The target was a CheW-like domain-containing protein from Pseudomonadota.

Target sequence: MLRELITFEVEGQVFGLDIMAIREIRAWSPTTRLPRVPSYVAGVVNLRGTVLPVIDLGARLGWRETEATPRHAIIVTQQGQRKRRRKAALLPAPE

Starting antibody Fv, with heavy (HC) and light (LC) chains each numbered sequentially: VH: QVQLVQSGAEVKKPGASVKVSCKASGYISTYGHIHWVRQAPGQGLEWMGEIFLLNGNTNYNEKFKSRVTMTRDTSTSTVYMELSSLRSEDTAVYYCARRLYNRGMDLWGQGTTVTVSS VL: DIQMTQSPSSLSASVGDRVTITCRASQGISNELAWYQQKPGKAPKLLIYSASSLATGVPSRFSGSGSGTDFTFTISSLQPEDIATYYCQQSFSLPLTFGQGTKLEIK

This is the structural model for those sequences.
């Protein structure tokens, strides 16, 4: 069985994400940050009425904070149909 | 330079179905959605639903959910919108439009006139 | 569903005038608002997204502002080719919804 993945690179490591889990890909915007959060929380995004923290995966794994650029995106995933299971991550734009 | 090219005008009887195609004439990112928006004569714009080009996931306006199906054919860069159980109120111009990232709908098809005669 | 109410429904202005159209959402939509121009027989054209961001290739005389529930679209100096109907549209919540439109004519 073949699985379709989007791949991306964080600090020299290649990661894959199942395209079937992706609900939305958004342009990064640094205009919203939460006070008093862990450094790996890059900010927040409002997704159709739900505010989600945006996780910097590299920083979460212990690397330095990502310097976001126009080549970065917010990838929104959701497990199943429950909206509270949505997650958002700051990643290099696939492609 | 990229265009969304829609299928031609349709005349249908009440109770029939219509399937409108929307083909990209060049590259469009699979990270976007194709939206379908209709406009009845002399009326405003009405959103019908969307399809995610990456994986085919759909969201429909509840108003049409029982009658609308949106599909994609990745090999031909074409999406389809099918509306069933047509009635005279469905007479409208049907547009497809691309929305990339969380920005606006920046690329529109030319529109497809569907006339339901009764 | 979020209702979008535009004001005015129509207006006439002279070439060179500053034109302002407003759009009110029935609940807060953050900055998730776009403005479109539609000429008769043509598809809509995106002018502004995210309340204030100018779409590619759109002249700088067009601008937008606002957040929350109250939004404003401005043409700083009206040109003859700006005759059209203008629509706002929210993307905060599904279903996506448009304002009823504002028809702009030249005196």
């Amino acid at each position: 069985m073949l699985r379709e993945l989007i791949t991306f690179e964080v600090e020299g490591q290649v990661f894959g994400l199942d395209i079937m889990a992706i609900r939305e890909i958004r342009a990064w915007s640094p205009t919203t940050r939460l006070p008093r959060v862990p450094s790996y929380v890059a900010g927040v995004v409002n997704l159709r009425g739900t505010v989600l923290p945006v996780i910097d995966l590299g920083a979460r794994l212990g690397w330095r904070e990502t310097e976001a650029t126009p080549r970065h995106a917010i990838i929104v995933t959701q497990q199943g149909q429950r909206k509270r299971r949505r997650k958002a991550a700051l990643l290099p734009a696939p492609e | 330079q990229v265009q969304l090219v829609q299928s031609g005008a349709e005349v249908k009887k009440p109770g029939a179905s219509v399937k409108v195609s929307c083909k990209a004439s060049g590259y469009i990112s699979t990270y976007g959605h194709i939206h379908w928006v209709r406009q009845a004569p002399g009326q405003g714009l009405e959103w019908m639903g969307e399809i995610f080009l990456l994986n085919g996931n759909t969201n429909y306006n509840e108003k049409f959910k029982s009658r609308v199906t949106m599909t994609r054919d990745t090999s031909t860069s074409t999406v389809y919108m099918e509306l069933s159980s047509l009635r005279s109120e469905d007479t409208a111009v049907y547009y497809c439009a691309r929305r990339l990232y969380n920005r606006g709908m920046d690329l529109w098809g030319q529109g497809t006139t569907v006339t339901v005669s009764s | 569903d979020i209702q979008m109410t535009q004001s005015p429904s129509s207006l006439s202005a002279s070439v060179g005038d500053r034109v302002t159209i407003t759009c009110r959402a029935s609940q807060g939509i953050s900055n998730e608002l776009a403005w479109y121009q539609q000429k008769p027989g043509k598809a809509p054209k995106l002018l502004i997204y995210s309340a204030s961001s100018l779409a590619t290739g759109v002249p700088s005389r067009f601008s937008g502002s606002g957040s929350g529930t109250d939004f404003t679209f401005t043409i700083s100096s009206l040109q003859p080719e700006d005759i059209a109907t203008y629509y706002c549209q929210q993307s905060f919540s599904l279903p996506l919804t448009f304002g009823q439109g504002t028809k702009l004519e030249i005196k």

All structures and binding changes described here were predicted by computation, and none was checked by measurement.

The first mutant combined HC N102P and LC E32Y. HC N102, in CDR-H3, lay against target R26 and hydrogen-bonded to the backbone of target A27, while LC E32, in CDR-L1, formed a salt bridge with that same arginine. With both introduced into the starting design, predicted binding fell sharply. No reliable complex emerged. Proline cannot donate a hydrogen bond and tyrosine lacks the negative charge, so either could have been responsible.

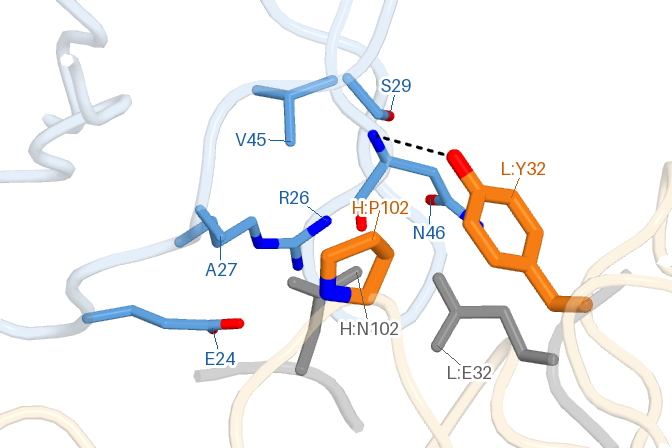
HC N102P and LC E32Y near target R26 and A27, with old side chains gray, new ones orange and target residues blue. Throughout, dashed lines are the polar contacts of just the one model drawn; the description keeps to bonds found in a majority of the models.

Next came HC F52N and LC L94H. HC F52, in CDR-H2, rested on target I22, R23 and E24, and LC L94, in CDR-L3, on target R48. The predicted effect was strongly unfavorable. The binder could not be placed with confidence, perhaps because both positions had traded nonpolar surface for polar groups.

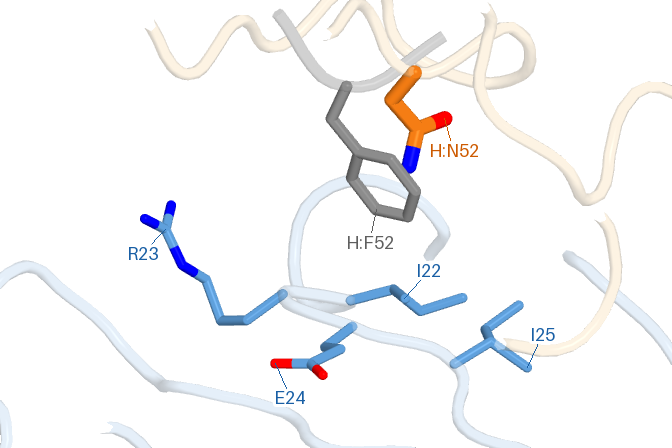
HC F52N beside target I22, R23, E24 and I25.

HC T30R and LC S93N changed residues in CDR-H1 and CDR-L3 that had no consistent contact with the target. This binder was predicted to outperform the starting design and became the best design so far. HC R30 formed a salt bridge with target E4, while LC N93 grazed target R48. The new charge pair seemed the likelier contributor, though neither substitution was tried alone.

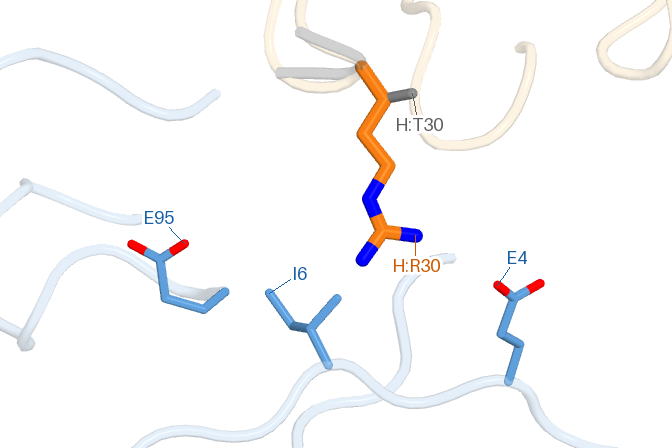
HC T30R with target E4, I6 and E95.

HC N55D altered a CDR-H2 asparagine that hydrogen-bonded to the backbone of target I19 and I22 and touched target I19 and M20. The mutant showed a large predicted loss in affinity and gave no dependable binding mode. Aspartate has nearly the same shape but lacks the amide NH2, so it probably offered a negative charge where backbone carbonyls needed a donor.

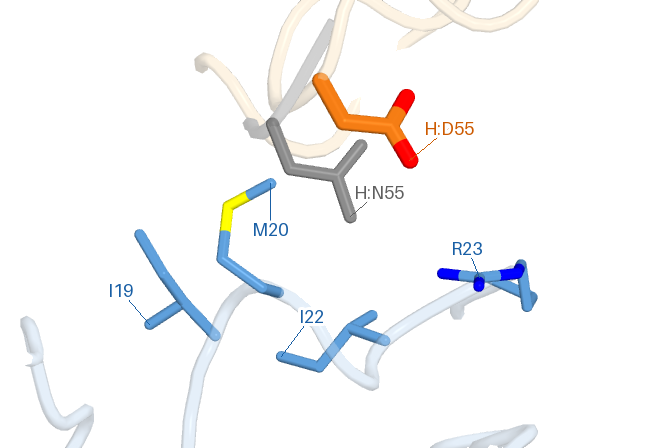
HC N55D among target I19, M20, I22 and R23.

HC N55D then appeared with HC R30P and HC E50D. Besides the asparagine's backbone bonds, this involved HC R30's salt bridge to target E4 and HC E50's marginal contact with target R48. When all three entered the best design so far, modelled binding dropped steeply. Again no trustworthy complex formed. HC N55D had done as much alone, so little could be learned about the other two.

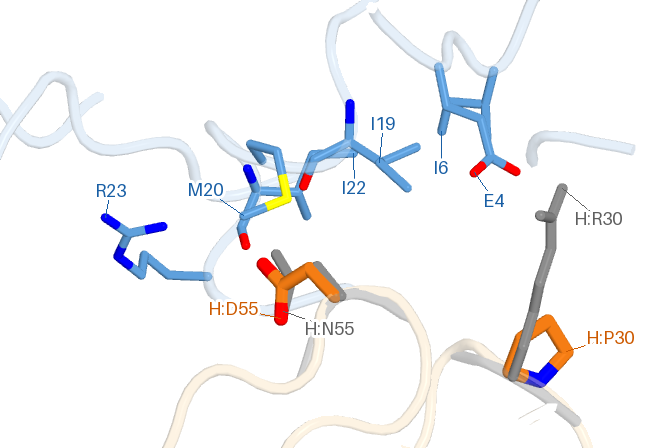
HC N55D and HC R30P, overlaid on the earlier design's pose, near target E4, I19 and I22.

The next mutant carried HC Y101V, LC F92W and LC L94F. HC Y101, in CDR-H3, covered target I25, R26 and A27; LC F92, in CDR-L3, met target N46 and G49; and LC L94 met target R48. The computed effect was unfavorable. Both LC positions kept their partners, and HC Y31 gained a bond to the backbone of target E95. HC V101, however, touched only target E24 and R26, suggesting that valine covered this patch poorly.

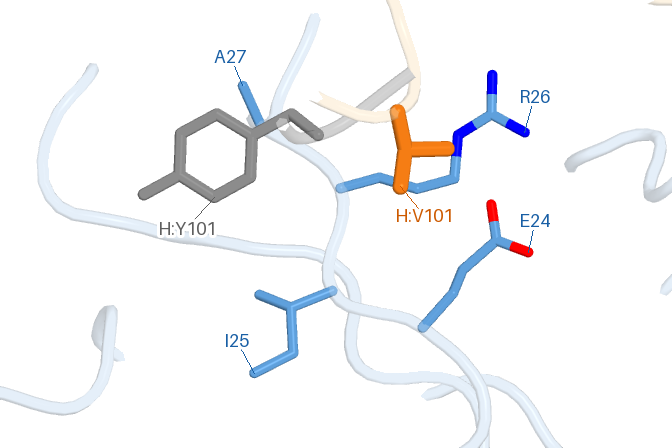
HC Y101V against target E24, I25, R26 and A27.

HC S29T added a methyl group to a CDR-H1 residue with no lasting target contact. In the prediction, this binder performed like the best design so far, and the substitution was not kept. Threonine also stayed clear of the target, and a new contact between HC F52 and target I25 made no evident difference.

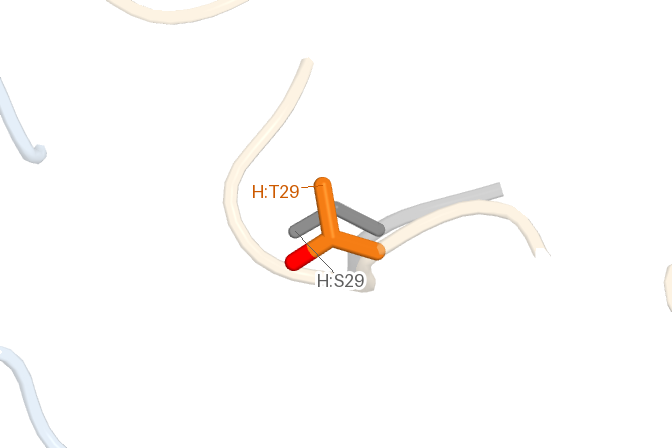
HC S29T, with no target residue close enough to be drawn.

HC F52M was paired with LC F92D. The HC ring sat on target I22 and R23, and the LC ring on target N46 and G49. Predicted affinity suffered a large loss, and the complex could not be modelled reliably. Removing both flat aromatic surfaces probably cost too much packing, though their shares could not be separated.

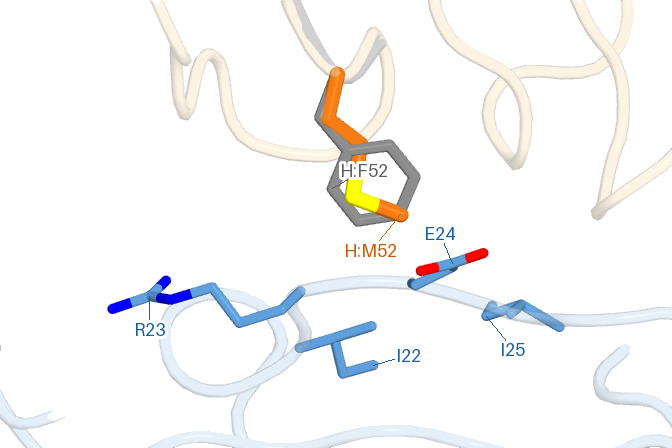
HC F52M beside target I22, R23, E24 and I25.

LC L94F, replacing the leucine against target R48, was then tried alone. Predicted binding improved when it was added, and it was carried forward. The phenylalanine kept that contact, and LC F92 now reached target R48 too. Aromatic rings suit arginine's flat, charged end, which may explain the gain. The earlier triple mutant's decline therefore more likely came from HC Y101V or LC F92W.

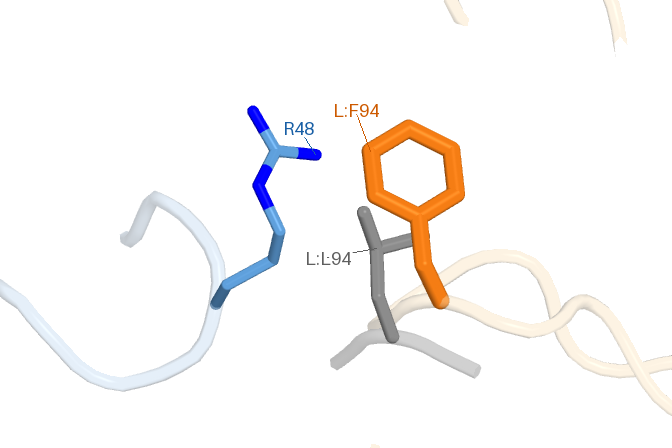
LC L94F next to target R48.

HC Y31L came with the reversion LC F94L. HC Y31, in CDR-H1, lay on target I25 and P94, and LC F94 on target R48. The expected effect on binding was unfavorable. Both leucines kept those partners, but HC F52 lost target E24 and LC F92 lost target R48. Undoing the previous gain could account for this without implicating HC Y31L.

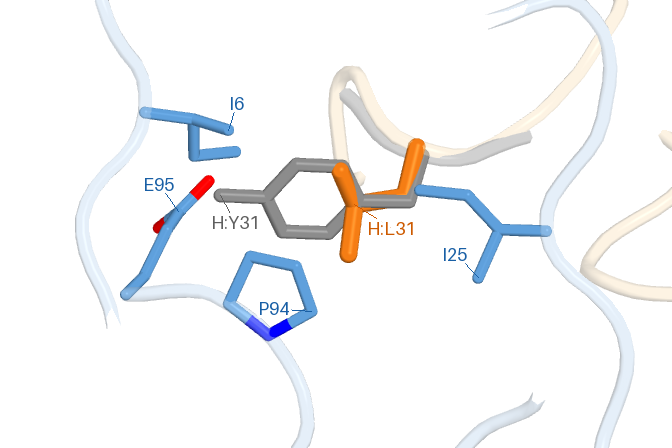
HC Y31L near target I6, I25, P94 and E95.

HC N57R lengthened a CDR-H2 side chain that only brushed target R23. The mutant was predicted to match the best design so far and was not retained. The new arginine packed against target R23 but brought like charges together, and the two effects may have cancelled.

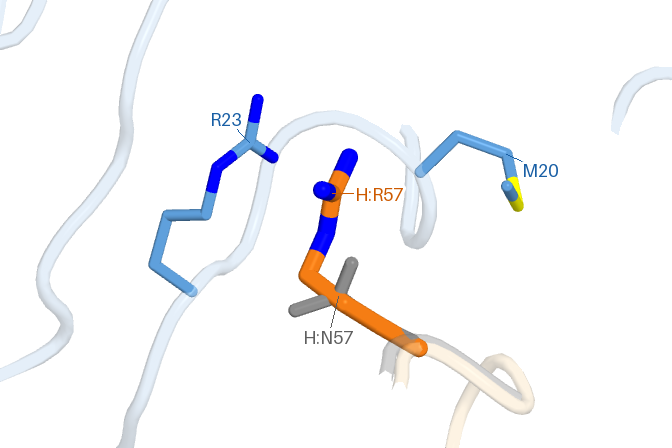
HC N57R near target M20 and R23.

HC Y101E and LC N93L replaced the tyrosine over target I25, R26 and A27 and the asparagine that now rested on target R48. Computed affinity was essentially unchanged, and neither was kept. HC E101 touched only target A27, while LC L93 stayed on target R48. HC H33 picked up target E24, but HC N102 lost its backbone bond and LC F92 lost target R48. The contacts did not explain why these losses were tolerated.

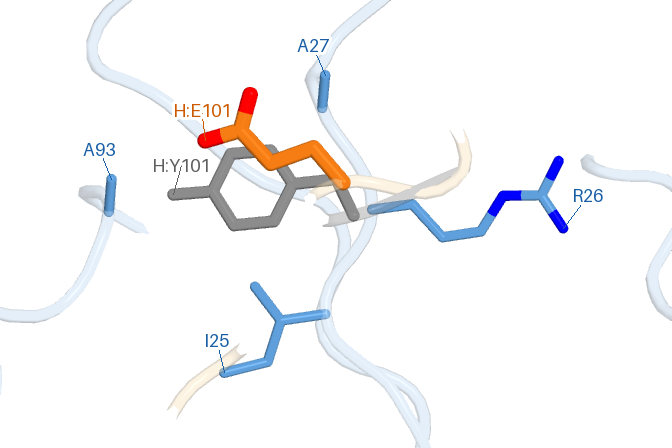
HC Y101E with target I25, R26, A27 and A93.

LC F92R and LC F94Y changed both CDR-L3 phenylalanines, the first touching target N46, R48 and G49, the second target R48. With these in the best design so far, predicted binding declined. LC Y94 held its contact, but LC R92 retained only target N46, and the salt bridge from LC E32 to target R26 disappeared. An added positive charge plausibly sat badly near these target arginines, although the tyrosine may also have contributed.

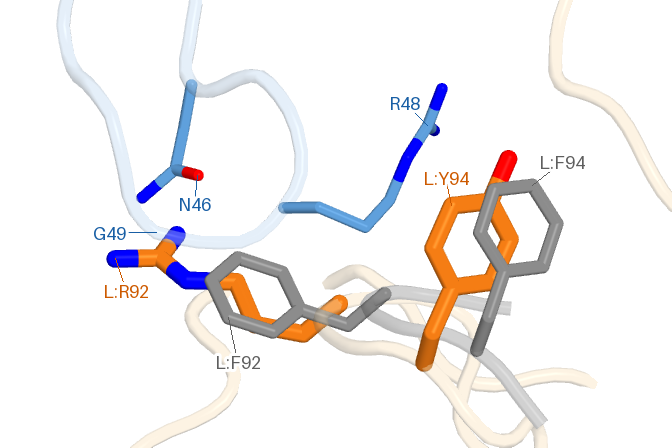
LC F92R and LC F94Y near target N46, R48 and G49.

Another mutant combined HC Y31S, HC L54I and HC L100K. HC Y31 contacted target I25 and P94, HC L54 in CDR-H2 contacted target I19 and I22, and HC L100 in CDR-H3 had no stable partner. The predicted effect was favorable, and all three were carried forward.

HC S31 kept target I25 and hydrogen-bonded to the backbone of target P94, as HC S29 now did too. HC I54 lay on target I19 and P94, while HC K100 remained out of contact. HC Y27 gained target E95 and HC Y101 gained target A73, though LC F92 lost target G49. The smaller serine may have let CDR-H1 settle closer to the target's C-terminal end, but no substitution could be credited individually.

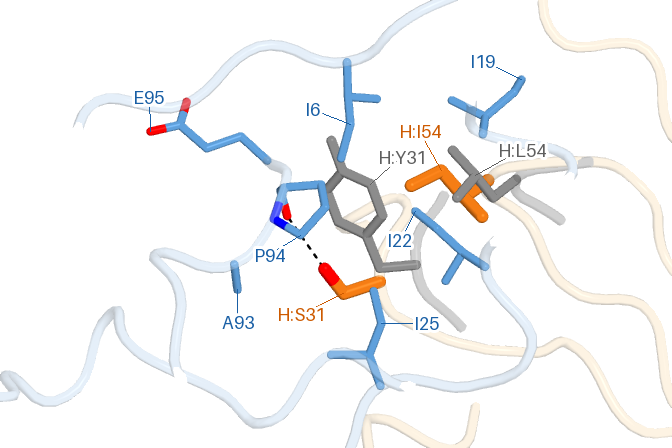
HC Y31S and HC L54I around target I19, I22, I25 and P94.

HC S31L and HC N102R followed. The serine touched target I25 and bonded to the backbone of target P94, and the asparagine touched target R26 and bonded to the backbone of target A27. This binder was predicted to fall far short of the best design so far. No credible complex was found. Leucine lacks the serine's hydroxyl, and arginine would put bulk and like charge beside target R26, so either might have contributed.

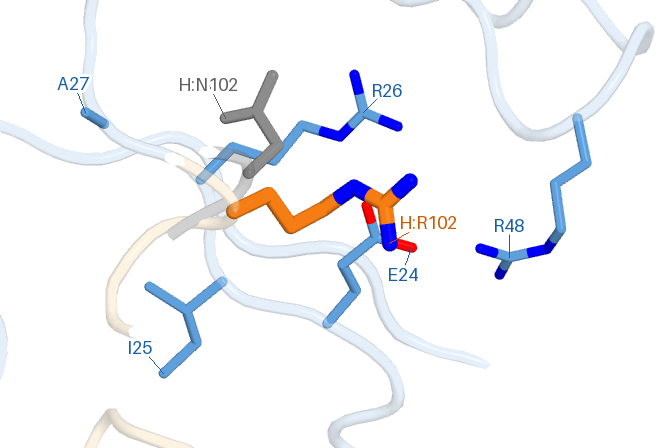
HC N102R near target R26, A27 and R48.

HC S29A was combined with HC Y101V. HC S29 bonded to the backbone of target P94, and HC Y101 now spanned target I25, R26, A27, A73 and A93. The mutant showed a large computed loss in affinity, with no convincing placement on the target. Valine probably could not cover that broad surface, and losing the serine hydroxyl may have added to the cost.

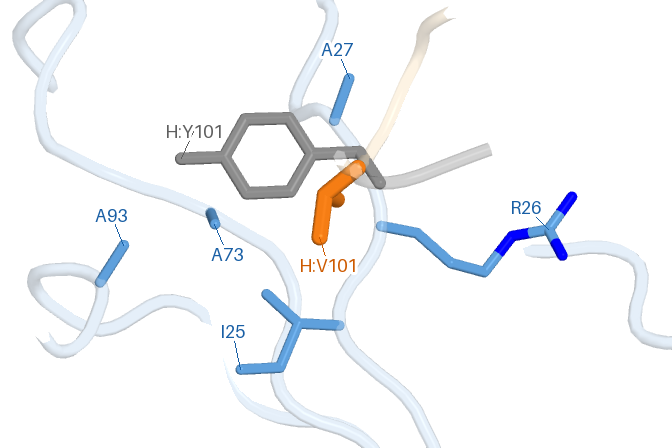
HC Y101V, overlaid on the earlier design's pose, with target I25, R26, A27, A73 and A93.

LC N93E replaced the asparagine lying against target R48. When it was introduced, predicted binding weakened. The glutamate only skimmed the arginine and formed no salt bridge, so it probably gave up packing without gaining a useful charge pair.

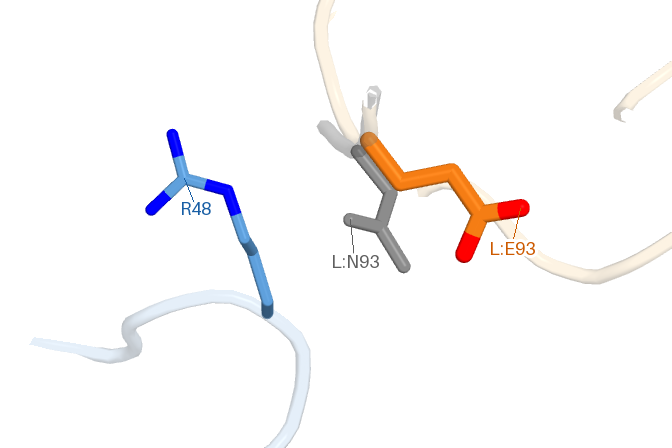
LC N93E beside target R48.

The best design overall carried HC T30R, Y31S, L54I and L100K with LC S93N and L94F. It was predicted to bind far better than the starting design, through a confidently modelled interface.

Final sequence: VH: QVQLVQSGAEVKKPGASVKVSCKASGYISRSGHIHWVRQAPGQGLEWMGEIFLINGNTNYNEKFKSRVTMTRDTSTSTVYMELSSLRSEDTAVYYCARRKYNRGMDLWGQGTTVTVSS VL: DIQMTQSPSSLSASVGDRVTITCRASQGISNELAWYQQKPGKAPKLLIYSASSLATGVPSRFSGSGSGTDFTFTISSLQPEDIATYYCQQSFNFPLTFGQGTKLEIK

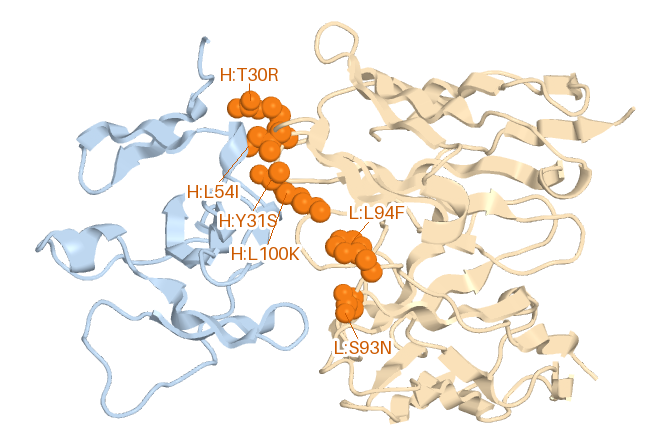
The final complex, with the target pale blue, the binder pale orange and side chains that differ from the start shown as orange spheres.

On this target, the predictions favor hydrogen bonds to exposed backbone, supported by aromatic packing. The clearest preference is for asparagine over aspartate at HC 55, facing target I19 and I22. Phenylalanine at HC 52 and tyrosine at HC 101 cover the stretch from target I22 to A27, with HC I54 on target I19 and P94. Asparagine at HC 102 and glutamate at LC 32 suit target A27 and R26. Serines at HC 29 and 31 bond to target P94, and HC R30 finally reached the backbone of target E95 rather than pairing with target E4. Around target R48, the predictions favor a neutral residue at LC 93 and phenylalanine at LC 92 and 94, although LC F94 was not among the final model's confident contacts.

They argue against acids at HC 55 and LC 93. With less certainty, since these changes came only in combinations, they also disfavor replacing HC F52 or HC N102, putting a charge at LC 92, and using valine at HC 101, even though glutamate was tolerated there in one pairing.